# Shaping a minibinder against a bacterial aspartic protease

The binder covers a long stretch of a bacterial clan AA aspartic protease. Its helices lie across a short target helix and the neighboring strands, while its tail runs along a strand toward a cluster of hydrophobic side chains.

Target sequence: MISGFVSSHDEAIIELNVRGPGSRSLSVEAVIDTGFNRSLTLPHDQIEILGLEWRSRGQALLADGTVSVFDVYDATVDWNGEQRSLEIHEADSTPLVGMELIKGYELRIQVTEGGAVTLERLS

The starting minibinder, 89 residues long: NAIENIFEFFKRSSQESFFKLYDFVMDEFDEINPDKNLEEWIKLLRELFKDDEAMFLFFKDILARRYERRKAREEAAKNYDYYEYFRFV

A model of the two together, with the target as the first chain:
């Protein structure tokens, strides 16, 4: 089970460790975003500090209907007691956790300041 | 490994202080084009961290990877990359 909380800005927050090459790692606070259908975004500085390997460029359809280009990197995260390889999309904002990463989990959010956020594995 | 030791030290102290150091150093290098003068910036970095080999190696690695990422993106742009679409709201 993964646990988090609802912030004073009404965002569902979880914390996870992101790992790069050479035993590099950072503790990252991320917002769960069900409108993001990949795994995790990180800002430029965290990607550089972790030394993440560039993989490709992706295109995203934004909420306003425009298309933007995002750089994609490889990383490993600590996820529910296991290490999980995933793709990182670079975005200069608060880190976002997307539907791809939480696939196979039930998400519960008590939407009030300080409310519980839980991710429980399905079956 | 000196870089591994830096990460272990900052995990115990404060990630915020580490990000402030990163910002300070990289602001010094933003006025100079890193792609044109990598060797010159490594010399400047050596002076900045002349007494701290681990920090020198850490930031040298950041600059080197920044250079390699730019080269990789330039090469990819020449060969028609297929971009995967995703949703981001």
């Amino acid at each position: 089970m993964i646990s988090g909380f609802v912030s004073s800005h009404d965002e569902a927050i979880i914390e996870l460790n992101v790992r790069g090459p050479g035993s590099r790692s950072l503790s990252v606070e991320a917002v769960i975003d069900t409108g993001f259908n990949r795994s995790l975004t990180l800002p430029h500085d965290q990607i550089e500090i972790l030394g993440l390997e560039w993989r490709s460029r992706g295109q995203a359809l934004l909420a306003d209907g425009t298309v933007s280009v995002f750089d994609v990197y490889d990383a490993t995260v600590d996820w529910n007691g296991e290490q999980r390889s995933l793709e990182i999309h670079e975005a200069d904002s608060t880190p976002l956790v997307g539907m791809e990463l939480i696939k196979g989990y039930e998400l519960r959010i008590q939407v009030t300041e300080g409310g519980a956020v839980t991710l429980e594995r399905l079956s | 490994n000196a870089i591994e030791n830096i990460f272990e030290f900052f995990k115990r102290s404060s990630q915020e202080s580490f990000f402030k150091l990163y910002d300070f150093v990289m602001d010094e290098f933003d006025e100079i084009n890193p792609d044109k003068n990598l060797e010159e910036w490594i010399k400047l970095l050596r002076e900045l961290f002349k007494d701290d080999e681990a920090m020198f190696l850490f930031f040298k690695d950041i600059l080197a990877r920044r250079y390699e990422r730019r080269k990789a993106r330039e090469e990819a742009a020449k060969n028609y990359d297929y971009y995967e679409y995703f949703r981001f709201v």

Every structure here is modelled, and every effect on binding is calculated rather than measured. Each variant mutates the binder and is compared with the parent, the best design so far.

## The fourth helix and the tail

What does p.Arg66Thr + p.Phe86Gln do?

Prediction: The calculation strongly disfavors it, and no reliable pose emerges. In the parent, helix residue Arg66 pairs with target Glu48, and tail residue Phe86 nestles among target Phe36, Phe70 and His89. Either loss could be responsible.

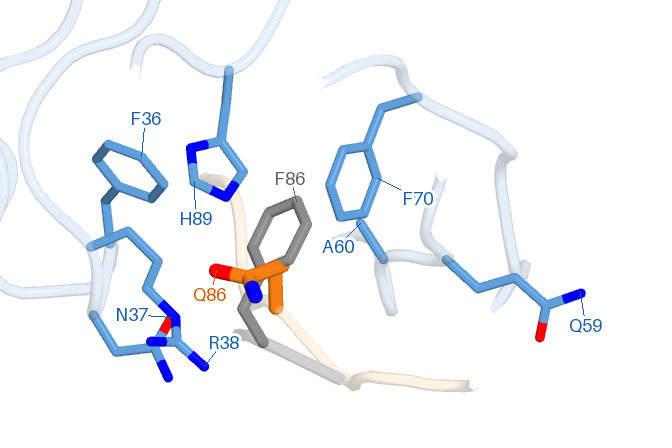
Position 86, Phe to Gln, near target Phe36, Phe70 and His89; close-ups show old side chains gray, new ones orange and target residues blue. These views use one predicted model apiece and draw its polar contacts as dashes; some don't hold up in repeat predictions, and the text doesn't count them.

How does p.Ala72Lys + p.Tyr85His fare?

Prediction: It is computed to be favorable and becomes the parent. Lys72 keeps alanine's contact with target Trp54 and is long enough to form a salt bridge with target Glu53. His85 gives up tyrosine's contacts with target Arg38 and Gln59, so the new charge pair is the likelier benefit.

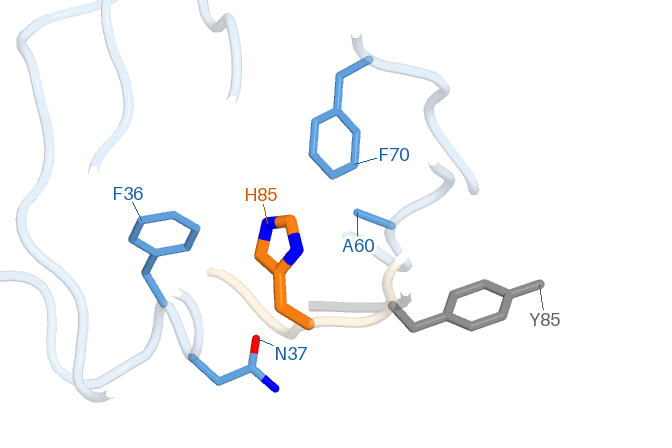
Tyr85 to His near target Phe36, Ala60 and Phe70, with the old binder overlaid on the new pose.

What about p.Ala77Asp + p.Phe86Ser?

Prediction: The effect is positive, and both mutations carry forward. Asp77 gives a previously idle helix position a salt bridge to target Arg57. Phe86 only grazes the target in this parent, whereas Ser86 hydrogen-bonds to target His89 and pairs its backbone with target Gln59 and Leu61. Both changes may help.

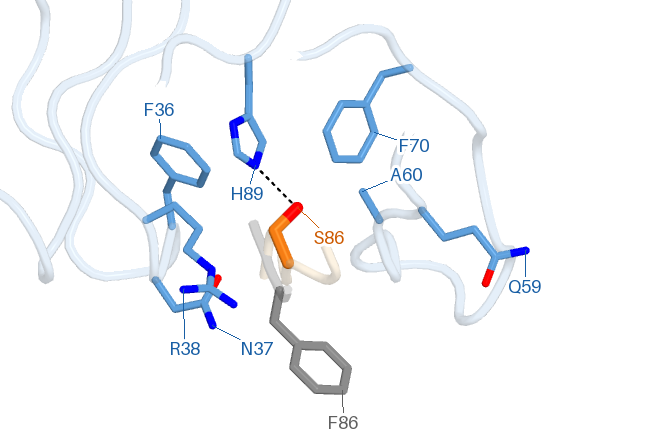
Phe86 to Ser near target Arg38, Gln59 and His89, with the old binder overlaid on the new pose.

## The second helix and contacts farther along

What follows from p.Gln15Lys + p.Arg66Lys?

Prediction: This variant is strongly disfavored. Lys66 keeps the salt bridge to target Glu48 and adds a hydrogen bond to target His44. The visible damage lies on the second helix, where positions 15 and 19 both lose their packing on target Leu26.

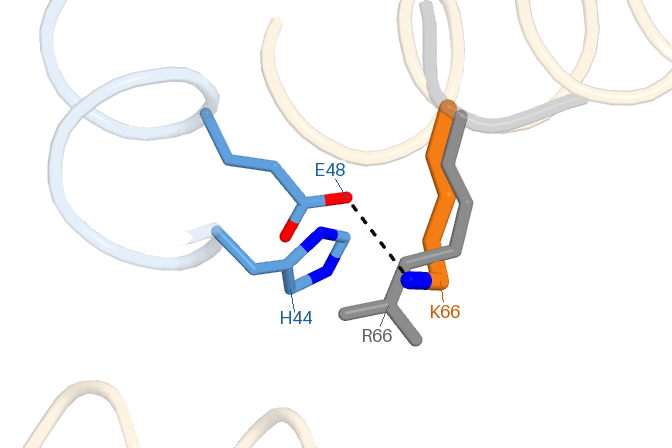
Arg66 to Lys beside target His44 and Glu48.

How does p.Gln15Met + p.Tyr82Trp compare?

Prediction: The effect is negative. Methionine's side chain cannot replace glutamine's hydrogen bond to the target Ser27 backbone, and binder Phe19 again loses target Leu26. In the tail, Trp82 keeps most of tyrosine's contacts. Position 15 is suspect, though never changed alone.

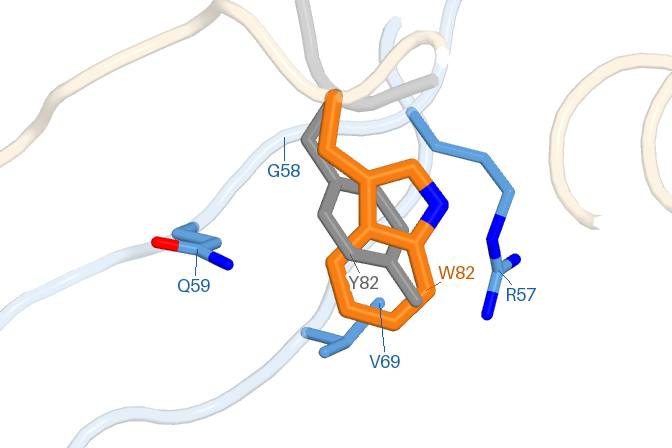
Tyr82 to Trp near target Arg57, Gln59 and Val69.

What happens with p.Asp61Ala + p.Phe88Trp?

Prediction: The calculation disfavors it. Alanine removes the fourth helix's salt bridge to target Arg24. Trp88 stays against target Phe36 and Leu62 and reaches target Phe70 and His89, but the wider ring apparently does not compensate, or carries its own cost.

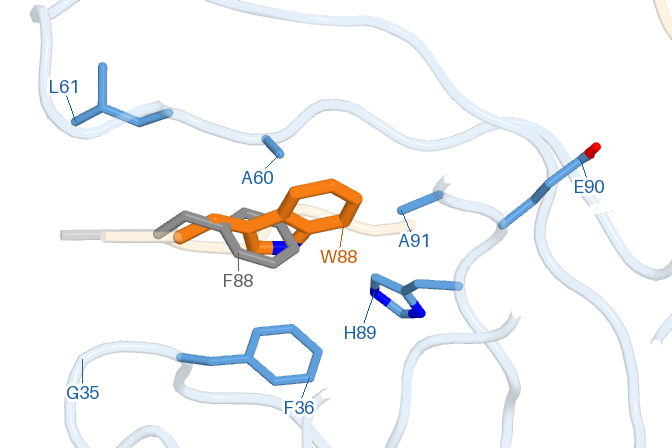
Phe88 to Trp near target Phe36, Ala60 and His89.

## The helical face

What does p.Ile3Lys + p.Arg69Ser change?

Prediction: The computed effect is roughly neutral, so the parent stays. Lys3 loses isoleucine's packing on target Arg24. Short Ser69 still touches target Trp54 but drops arginine's contacts with target Tyr73 and the Leu52 backbone. These contacts appear dispensable here.

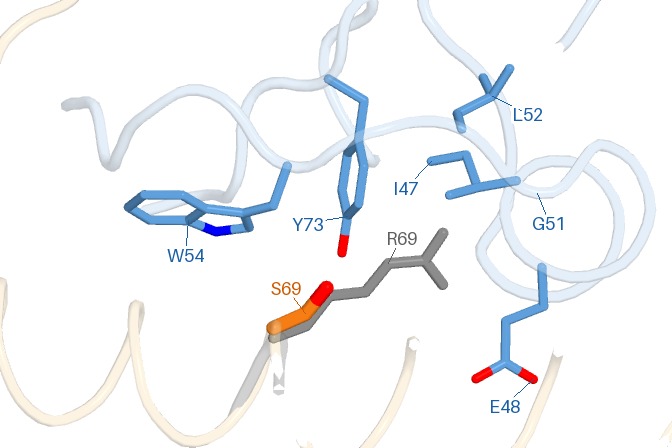
Arg69 to Ser near target Leu52, Trp54 and Tyr73.

And p.Glu4Asp + p.Tyr22Ala?

Prediction: It is computed to be highly unfavorable, with no dependable pose. The parent's Glu4 touches target Ser23, while its Tyr22 covers Asp45, Glu48 and Ile49 on the target helix and hydrogen-bonds to Glu48. Removing that ring probably costs more than shortening the acid.

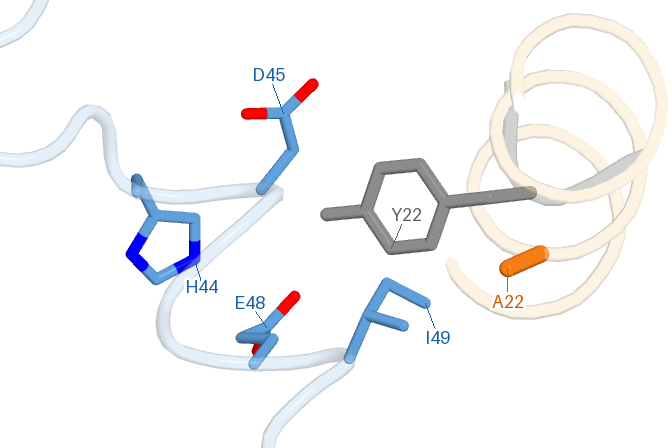
Tyr22 to Ala beside target Asp45, Glu48 and Ile49.

How is p.Phe7Ile + p.Arg69Lys judged?

Prediction: The effect is negative. On the first helix, Phe7 spans target Arg24, Ser25 and Ile49, but the smaller isoleucine touches target Gly22 and Ser23 instead. Lys69 keeps its packing on target Trp54 and Tyr73, which points tentatively to position 7.

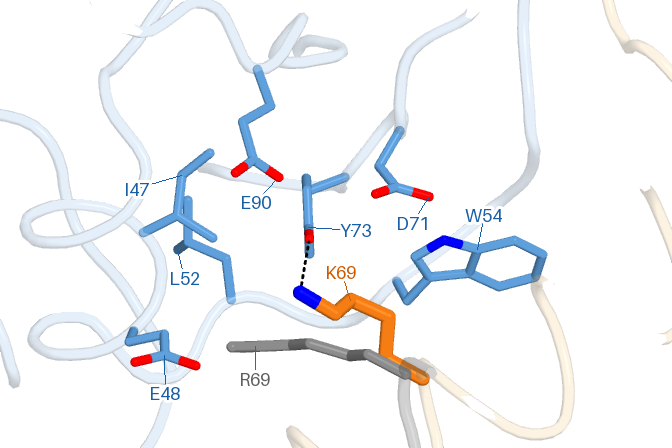
Arg69 to Lys near target Leu52, Trp54 and Tyr73.

What comes of p.Phe19Trp + p.Lys72Glu?

Prediction: The calculation strongly disfavors this pair and cannot place it confidently. The parent's Phe19 fits between target Leu26 and Ile49, where tryptophan may be too bulky. Glu72 would also put negative charge near target Glu53.

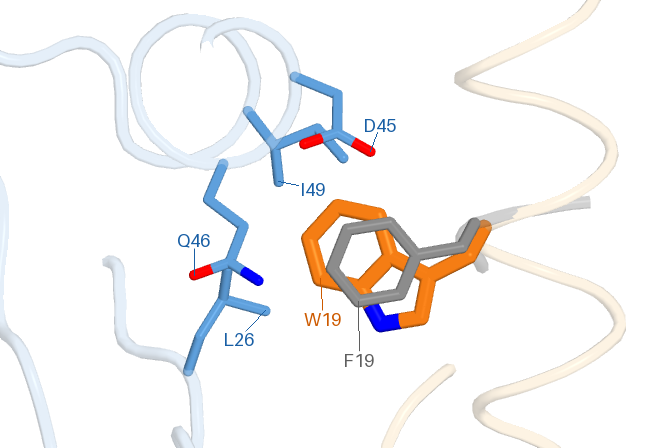
Phe19 to Trp near target Leu26, Gln46 and Ile49, with the variant overlaid on the parent's pose.

What about p.Phe7Ile + p.Phe19Tyr?

Prediction: It is computed to be unfavorable. Ile7 again misses target Arg24 and Ile49. Tyr19 gains a hydrogen bond to target Gln46, but both it and binder Gln15 lose target Leu26. The polar gain seems a poor trade for hydrophobic packing.

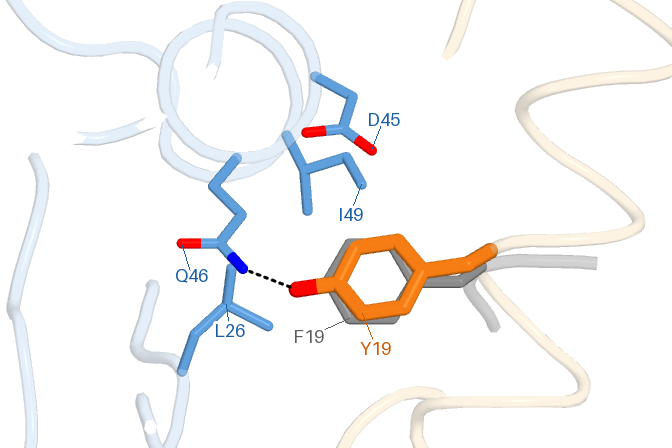
Phe19 to Tyr near target Leu26, Gln46 and Ile49.

## Around target Trp54 and Arg57

How does p.Arg73Tyr + p.Ser86Lys fare?

Prediction: The effect is strongly negative. Tyr73 removes a like-charge encounter with target Arg57 but sacrifices the salt bridge to target Asp71. Lys86 loses serine's backbone pairing and its bond to target His89. Either could explain the drop.

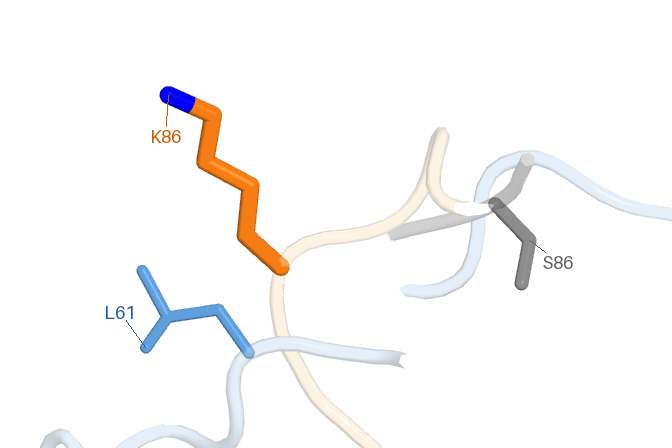
Ser86 to Lys near target Leu61, with the old binder overlaid on the new pose.

What does p.Asp61Ile + p.Asp77Asn do?

Prediction: It is heavily disfavored, and its pose is uncertain. The parent's aspartates pair with target Arg24 and Arg57, respectively. Neither replacement is charged, which suggests that at least one of these salt bridges matters.

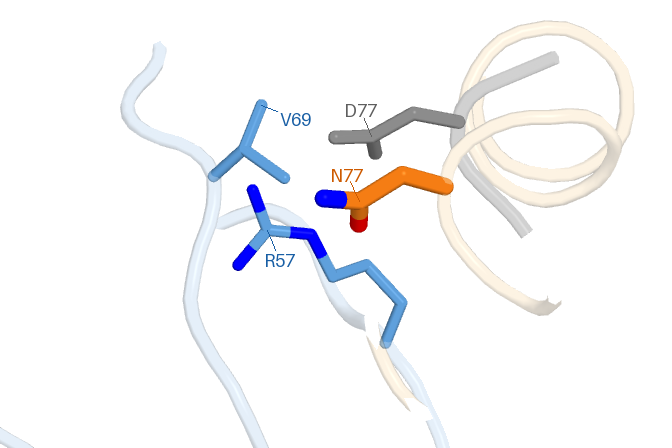
Asp77 to Asn near target Arg57 and Val69, with the variant overlaid on the parent's pose.

What happens with p.Asp23His + p.Arg69Tyr?

Prediction: The calculation favors it, making it the new parent. His23 replaces an acid facing target Asp45 with a ring that packs and hydrogen-bonds there. Tyr69 keeps arginine's contacts and adds hydrogen bonds to target Glu53 and the Trp54 backbone. Relieved repulsion and a closer fit may both contribute.

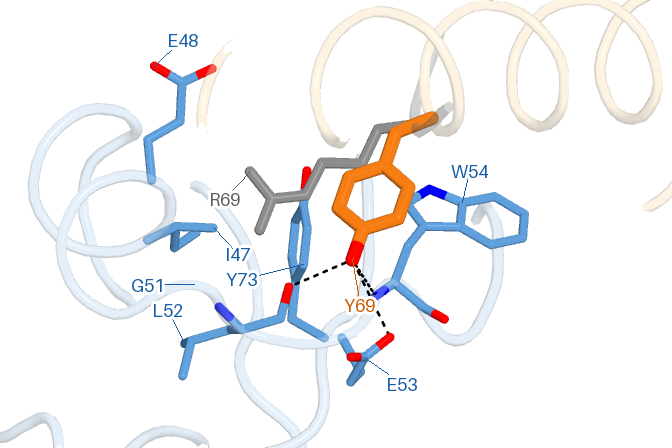
Arg69 to Tyr among target Leu52, Glu53, Trp54 and Tyr73.

## The tail and the first helix

How does p.Glu84Ala + p.Phe88Tyr compare?

Prediction: The calculation sees little difference, and the parent stays. Glu84 only brushes target Arg38, whereas Ala84 pairs its backbone with target Arg57 and Gln59. Tyr88 remains against target Phe36 and Leu62 and adds backbone bonds. Why these gains bring no benefit is unclear.

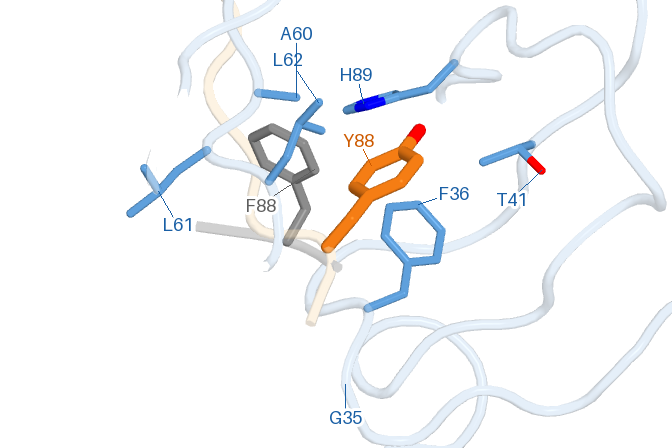
Phe88 to Tyr near target Phe36, Thr41 and Leu62.

What follows from p.Glu4Asp + p.Tyr83Ser?

Prediction: The effect is about neutral, so neither is kept. Asp4 still touches target Ser23 but loses the hydrogen bond. Ser83 retains backbone pairing with target Arg57, loses it with Gln59 and bonds to target Ser56. Backbone pairing needs no ring, which may explain the tolerance.

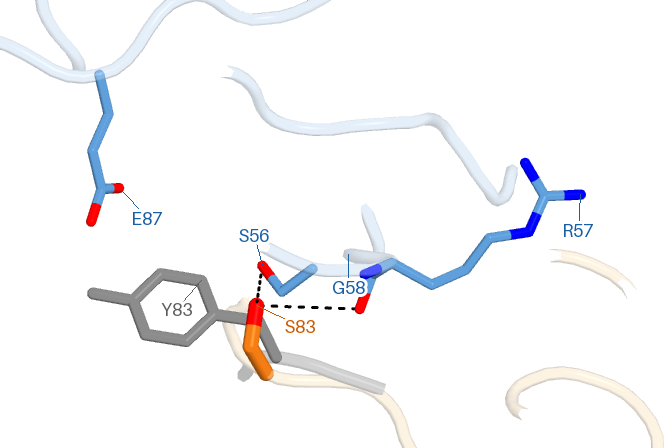
Tyr83 to Ser near target Ser56, Arg57 and Gly58.

What does p.Lys11Gly + p.His85Tyr change?

Prediction: It is neither favored nor disfavored, and the parent stands. Gly11 loses the hydrogen bond to target Ser25, but binder Glu4 and Ile6 pick up that residue. Tyr85 trades target Phe70 and His89 for Arg38 and Gln59. The exchanges seem to balance.

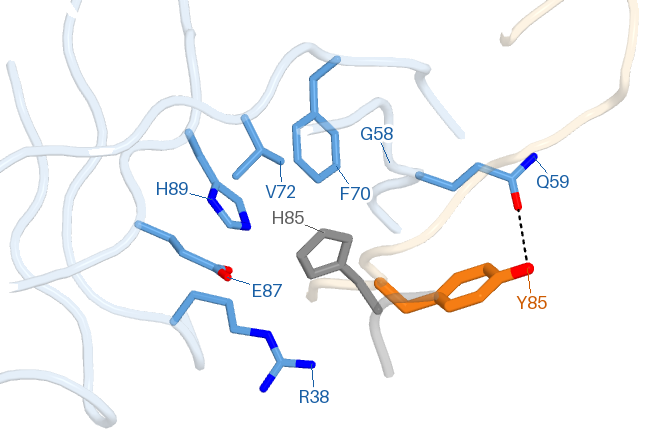
His85 to Tyr near target Arg38, Gln59, Phe70 and His89.

## What this surface asks for

The best design carries p.Asp23His + p.Arg69Tyr + p.Lys72's parent change from alanine, along with p.Ala77Asp + p.Tyr85His + p.Phe86Ser. It has a confident modelled interface and is computed to be far more favorable than the start.

Its sequence: NAIENIFEFFKRSSQESFFKLYHFVMDEFDEINPDKNLEEWIKLLRELFKDDEAMFLFFKDILARRYEYRKKREEADKNYDYYEHSRFV

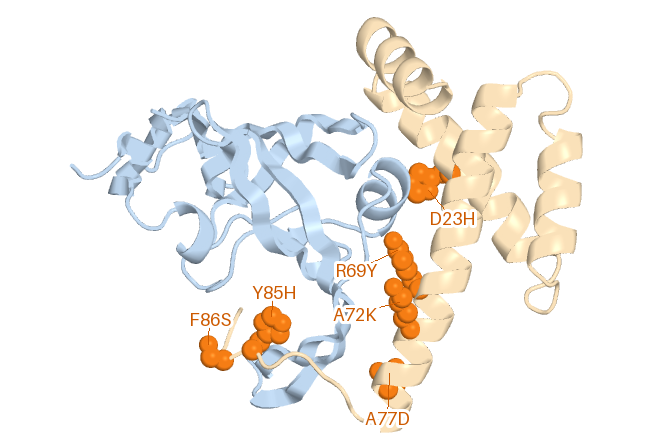
The final complex, with the target pale blue, the binder pale orange and the changed side chains as orange spheres.

Mutations always come in pairs here, so individual roles remain inferences. The predictions favor aromatic cover over target Leu26 and Ile49, supplied by binder Phe7, Phe19 and Tyr22, with Gln15 anchoring the neighboring strand.

Around that patch, they favor complementary charges: binder Asp61 and Asp77 opposite target Arg24 and Arg57, and binder Arg66 and Arg73 opposite target Glu48 and Asp71. Histidine suits binder position 23 beside target Asp45, while binder Tyr69 and Lys72 suit target Trp54.

In the tail, they favor backbone pairing with the target strand, a small serine at 86, and phenylalanine or tyrosine at 88. Binder positions 3, 4, 11 and 83 to 85 look more forgiving. The calculations argue against shrinking the helical aromatics, enlarging Phe19, replacing Gln15, neutralizing the paired aspartates or placing acids beside the target's own.